# Nanobody replacements against lumazine synthase

The target is 6,7-dimethyl-8-ribityllumazine synthase from Bacteria candidate phyla: MKNTQSDIGKSDKVSPNWKIGIVHSSFYKEDVLKMVESAQEFLVESGINPDNISVYAVAGCFEIPLIGSALADKGQANALMGLGIVVQGETQHAQEIAKQSARGMMNIQVKYKIPFANEVLHVDSLEDAQVRLDAKGREAAMAVLSSLLLLEDVGMK

The starting nanobody, numbered sequentially along its chain: QVQLQESGGGLEQAGDSLRLSCAASGLTLSDYGAGWFRQAPGKEREFVAYISDDGSKTYYTNSVKGRFTISRDNAKNTVYLQMNSLKPEDTAVYYCARAKGKRPEFNWDKYAYWGQGTQVTVSS

In silico complex, binder last:
Amino acid sequence: MKNTQSDIGKSDKVSPNWKIGIVHSSFYKEDVLKMVESAQEFLVESGINPDNISVYAVAGCFEIPLIGSALADKGQANALMGLGIVVQGETQHAQEIAKQSARGMMNIQVKYKIPFANEVLHVDSLEDAQVRLDAKGREAAMAVLSSLLLLEDVGMK
Amino acid sequence: QVQLQESGGGLEQAGDSLRLSCAASGLTLSDYGAGWFRQAPGKEREFVAYISDDGSKTYYTNSVKGRFTISRDNAKNTVYLQMNSLKPEDTAVYYCARAKGKRPEFNWDKYAYWGQGTQVTVSS
């Protein structure tokens, strides 16, 4: 997910009516919610009507693709983001959780042709995640909006 | 008895101003975010405004930005909505609600305690 200057050079502004689903893990909930708030703030600053931003807490990162898929299948999201923290050494399957969550989000993105930004942070310590939460939340929101604009540009609307 | 009570609704002309109040009894507002929602006939309840527990952050639905101002007085356990430059499209029942915590919530189903609502009608 790169910051792109194409938001400034693209034809259309952000649509306030885009429905954005934020699906987040309940592990390290206080920290993950800081990412959620940062993403919400960026979306609203960018013109998304707050009423079109929906937040879903799930038990863990494996449930992010599950709920994302349900939202996409019902036509209730123009874009999604998955937010979470996985700390190496806190779970014996940290790498697998991160990898399979990412694959799930990738599959949904391609199947439904909607953005599904992935900010499930896989870190060596919680402190490493904590110093990046604000930036990563904004980056997830930026990636979603940039992809929506590009999808309109290629004719997907 | 836990209660939120809206007041201040009424019939107004387009361009007028109106101030809604939401007083809480039996529950504390000061540690929680609060919001105003509205529901027009035949429509779903929609978000109008949010204010954080300490008042430092506010959010508004796009159609009311620049016209409406949410505020709070925690000493009086009360939340307000100042509605300027009213339009016929603002006609609705207005509800106040307390969020479940301090974080911004924009969706009505994420709010706990609700008021009974107050009617605002704006004629052209």

Every structure and binding outcome here comes from computation, not from experiment.

## CDR3 and CDR2 at the target surface

The starting nanobody is the reference, and its Glu105, in CDR3, has no steady contact with the target. What does E105M do?

The predicted effect is strongly negative, and the mutant cannot be placed reliably on the target. The contacts do not explain why.

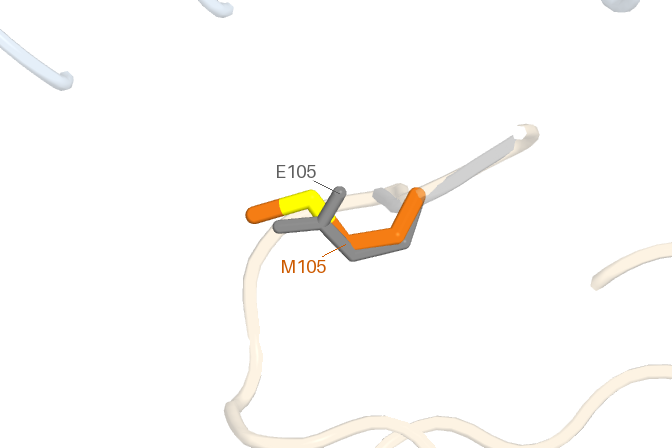
E105M overlaid on the reference pose, with the old side chain gray, the new one orange and no target residue (blue in other views) near enough to draw. Here and below, any dashes link polar atoms that lie close in one sampled model; the discussion ignores those that don't recur across predictions.

In the nanobody, Lys57 (CDR2) forms a salt bridge with target Glu37, and Tyr59 (CDR2) rests against target Val44. Its Arg103 (CDR3) pairs with target Glu30 and Glu37 and touches Leu33, while its Lys110 (CDR3) hydrogen-bonds to the target's Val55 backbone. How does a mutant with K57M, Y59R, R103T and K110R fare?

Predicted affinity is far lower, with no dependable binding geometry. Much of the interface changes at once, so no single replacement can be blamed.

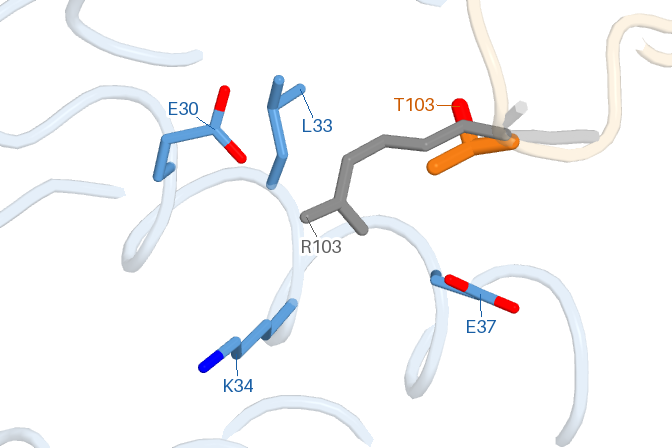
R103T overlaid on the reference pose, beside target Glu30, Leu33, Lys34 and Glu37.

In CDR3, Pro104 lies against target Glu37, and Phe106 against target Gln40, Pro50 and Ile53. What if P104A and F106E are combined with Y59S and K110E, at the positions touching target Val44 and Val55?

The set is expected to hurt badly, and no convincing complex emerges. Losing two aromatic rings and adding negative charge near an acidic surface could both contribute.

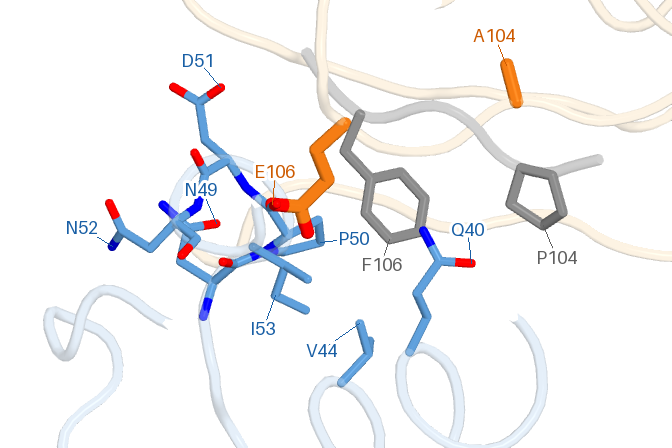
F106E and P104A overlaid on the reference pose, near target Gln40, Val44, Pro50, Asp51 and Ile53.

Y59T, R103T, P104S and F106N put small, neutral polar groups where the nanobody touches target Val44, Glu30, Glu37 and Pro50, among others. What follows?

Predicted affinity falls steeply, and the pose is uncertain. The shorter side chains probably cover too little target surface, though their effects cannot be separated.

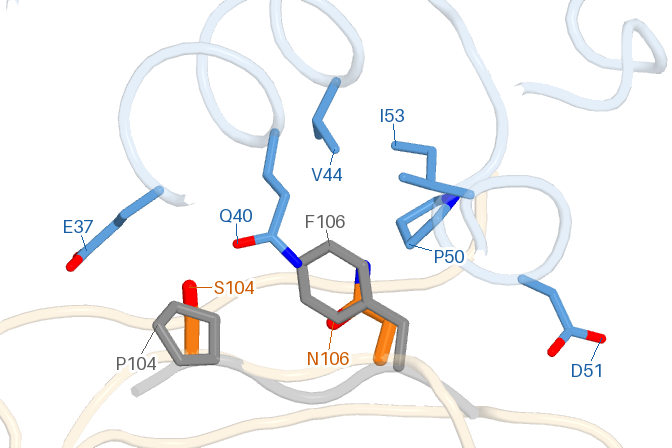
F106N and P104S overlaid on the reference pose, near target Glu37, Gln40, Val44, Pro50 and Ile53.

Nanobody Asn107, in CDR3, only grazes target Asp51, Ile53, Ser54 and Val55. What happens when N107D joins K57L, at the lysine paired with target Glu37?

The predicted effect is heavily negative, leaving the placement unresolved. The pair removes a salt bridge and brings an acid near target Asp51, and either might be responsible.

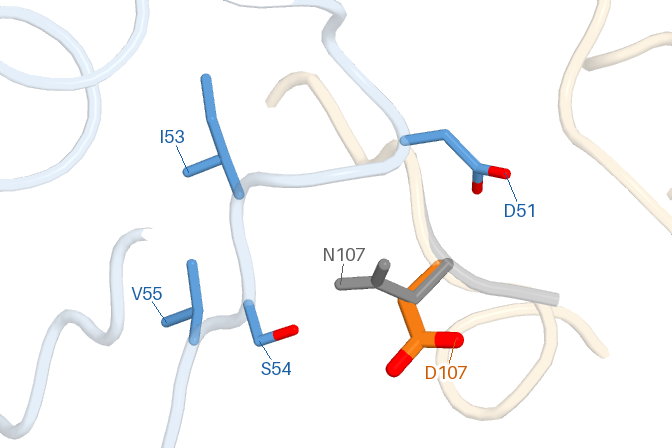
N107D overlaid on the reference pose, beside target Asp51, Ile53, Ser54 and Val55.

## Contacts with the target's Val44 and Val55

Nanobody Tyr59 leans on Val44 in the target's helix. How does Y59E fare alone?

It is expected to hurt greatly, and the mutant finds no trustworthy pose. Glutamate probably covers valine less well than a ring does, and nearby target Glu41 may repel it.

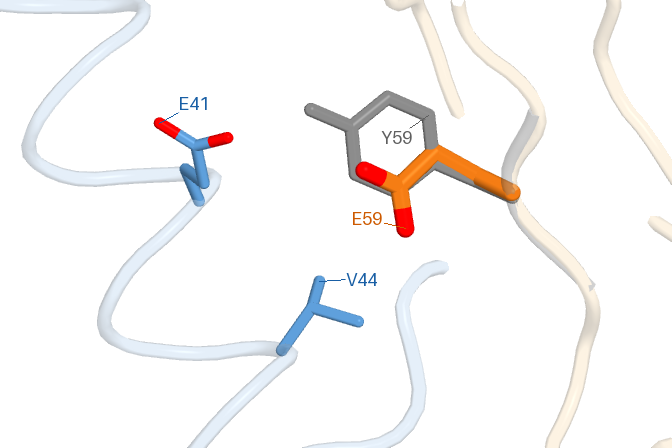
Y59E overlaid on the reference pose, beside target Glu41 and Val44.

Nanobody Lys110 donates a hydrogen bond to the backbone of Val55, in a target strand. What is the effect of K110W?

Predicted affinity is much lower, and the complex is poorly defined. A rigid indole may be unable to reach the backbone as a flexible lysine does.

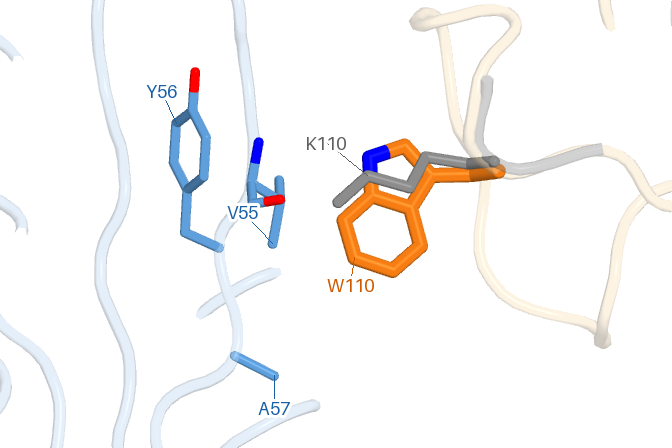
K110W overlaid on the reference pose, beside target Val55, Tyr56 and Ala57.

Y59W and F106Y alter the rings touching target Val44 and Pro50. R103M replaces the arginine paired with target Glu30 and Glu37, and N107S shortens the side chain near the target strand. What do they do together?

The predicted effect is sharply negative, with no reliable placement. The larger rings may fit poorly, but this mutant isolates no cause.

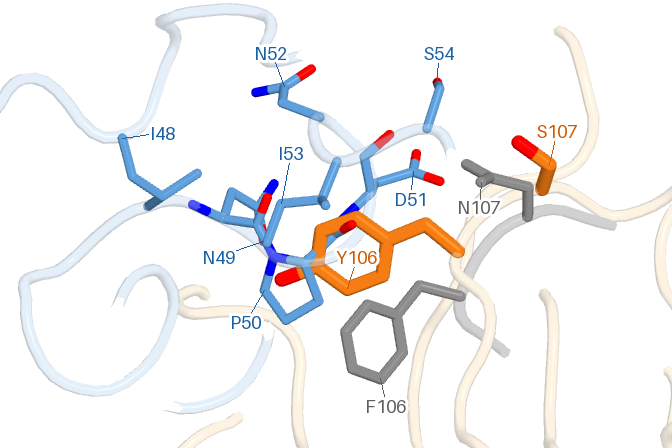
F106Y and N107S overlaid on the reference pose, near target Asn49, Pro50, Asp51, Ile53 and Ser54.

## Facing the target's helix

Nanobody Arg103 makes salt bridges to target Glu30 and Glu37 and a hydrogen bond to the Glu30 backbone, while nanobody Asn107 only brushes the target. How do R103F and N107Q compare?

Predicted affinity is higher, and this mutant becomes the reference. Its Phe103 lies against target Leu33 and Glu37, and its Gln107 hydrogen-bonds to the backbone of target Asp51 and Ile53. Nonpolar contact and the longer amide's reach plausibly outweigh the lost salt bridges, though neither replacement is tested alone.

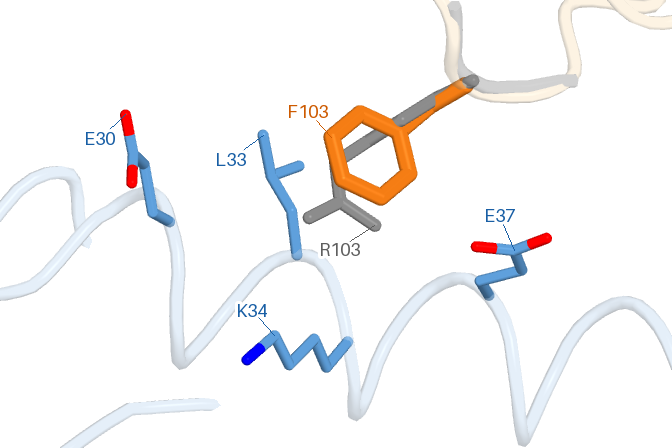
R103F beside target Glu30, Leu33, Lys34 and Glu37.

The new reference still has Tyr59 against target Val44. What does Y59A do?

It is expected to hurt severely, and the pose becomes unreliable. Alanine adds no charge, so losing the large side chain is the likely cause.

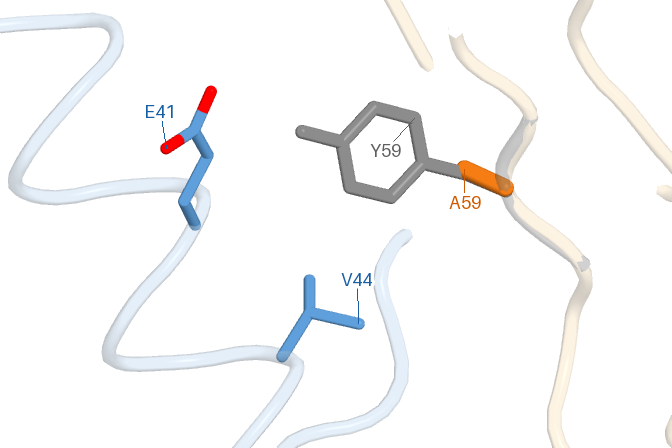
Y59A overlaid on the reference pose, beside target Glu41 and Val44.

In the reference, Pro104 touches target Glu37, and its backbone hydrogen-bonds to target Gln40. What comes of P104T?

The predicted effect is positive, so the reference now carries it. Nanobody Thr104 hydrogen-bonds to target Glu37 through both backbone and side chain, and touches target Gln40. Proline has neither a backbone NH nor a hydroxyl, which probably explains the gain.

Elsewhere, nanobody Thr61 gains a hydrogen bond to target Asp51, and nanobody Phe106 reaches target Val44. The nanobody's Gln107 trades its bonds to target Asp51 and Ile53 for contact with Ser54.

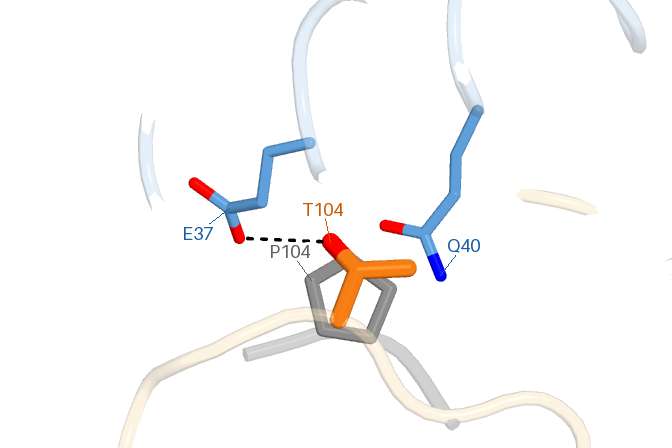
P104T beside target Glu37 and Gln40.

## In and around the CDR2 and CDR3 contacts

Neither Thr58 in CDR2 nor Gly101 in CDR3 steadily touches the target. What do T58A and G101T change?

Predicted affinity is about the same, and the reference stays. Neither new residue engages the target. Nanobody Lys57 loses its salt bridge to target Glu37, and nanobody Thr61 its bond to target Asp51, at little apparent cost.

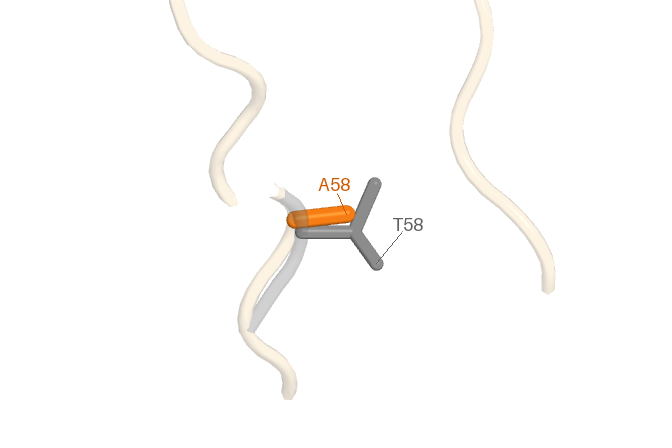
T58A, with no target residue near enough to draw.

In the reference, Lys57 pairs with target Glu37, and Tyr59 touches target Glu41 and Val44. Its Phe103 lies on target Glu30, Leu33 and Glu37, and its Thr104 bonds to that same Glu37. How do K57R, Y59N, F103K and T104N fare?

They are expected to hurt substantially, and no credible pose remains. Extra positive charge might seem to suit this acidic helix, but it may not make up for the lost rings. No replacement is isolated.

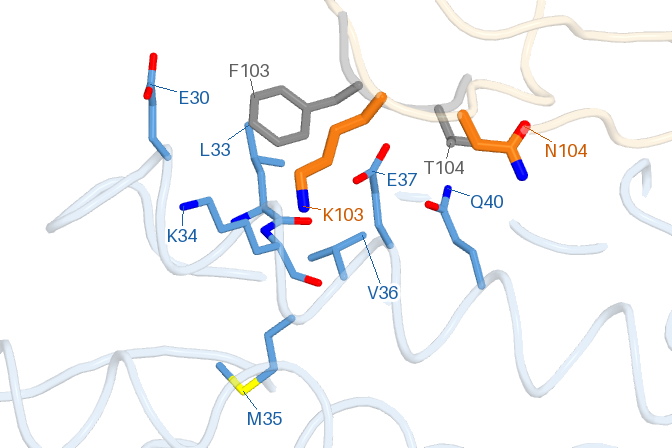
F103K and T104N overlaid on the reference pose, near target Glu30, Leu33, Lys34, Glu37 and Gln40.

Nanobody Thr58, Glu105, Trp108 and Ala112 all lack steady target contacts. What happens with T58A, E105M, W108A and A112D together?

Predicted affinity is higher, making this mutant the reference. Of the new residues, only Met105 meets the target, at nonpolar Val36. Nanobody Lys57 gains a salt bridge to target Glu41, and nanobody Tyr59 a hydrogen bond to target Glu45. Nanobody Thr104 loses some contact with target Gln40, as does nanobody Gln107 with target Ser54 and Val55.

E105M alone was strongly unfavorable in the starting design, so its effect seems to depend on the surrounding sequence, and it cannot take sole credit.

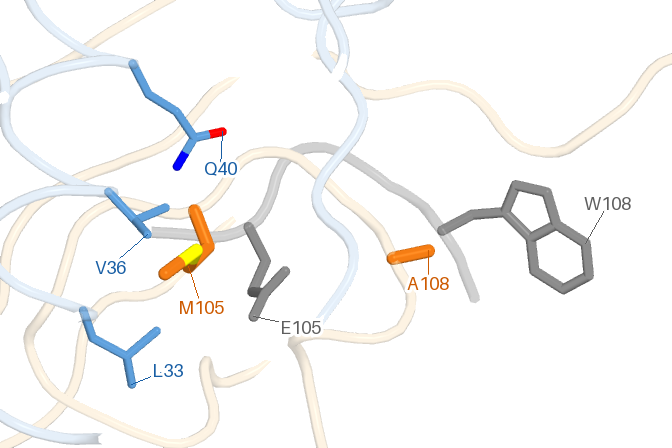
E105M and W108A, near target Leu33, Val36 and Gln40.

Nanobody Tyr59 now lies against target Glu41, Val44 and Glu45, hydrogen-bonding to Glu45. What does Y59F do?

The predicted effect is neutral, so the reference keeps tyrosine. Nanobody Phe59 loses target Glu45 but still covers Glu41 and Val44, suggesting that the ring matters more than the hydroxyl.

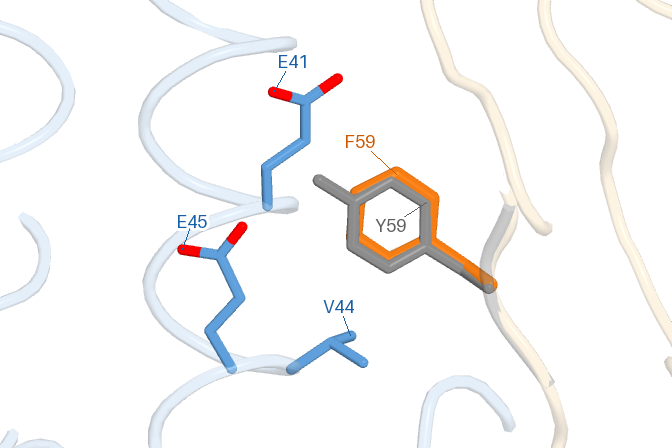
Y59F beside target Glu41, Val44 and Glu45.

## The whole interface

The best design carries T58A, R103F, P104T, E105M, N107Q, W108A and A112D. Its predicted affinity is far higher than the starting nanobody's, and its interface is modelled with confidence.

Its sequence: QVQLQESGGGLEQAGDSLRLSCAASGLTLSDYGAGWFRQAPGKEREFVAYISDDGSKAYYTNSVKGRFTISRDNAKNTVYLQMNSLKPEDTAVYYCARAKGKFTMFQADKYDYWGQGTQVTVSS

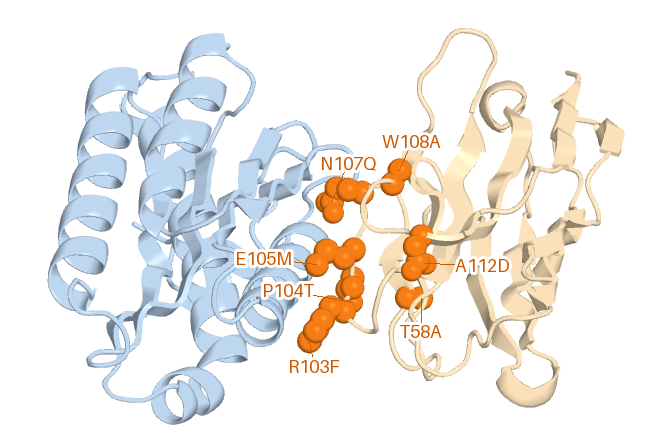
The final complex, with the target pale blue, the nanobody pale orange and side chains that differ from the start as orange spheres.

Along the target's helix, the predictions favor nonpolar cover combined with hydrogen bonds. They favor tyrosine or phenylalanine at nanobody position 59, over target Val44, and threonine at 104, bonding to target Glu37 and Glu41. Phe103 on target Leu33 and Met105 on target Val36 also fit, though each succeeds only alongside other replacements. Nanobody Lys57 supplies positive charge to target Glu37 and Glu41.

Toward the target's loop and strand, the favored design keeps Phe106 against target Pro50 and Ile53, and offers donors to the backbone: Gln107 to target Ile53 and Lys110 to target Val55. Framework Phe47, Thr61 and Asn62 hold the target loop from Asn49 to Asp51.

The predictions argue against alanine or glutamate at nanobody position 59 and tryptophan at 110. Every mutant replacing Lys57 or Phe106 also fares poorly, but always with other changes, so keeping those two is a more tentative preference.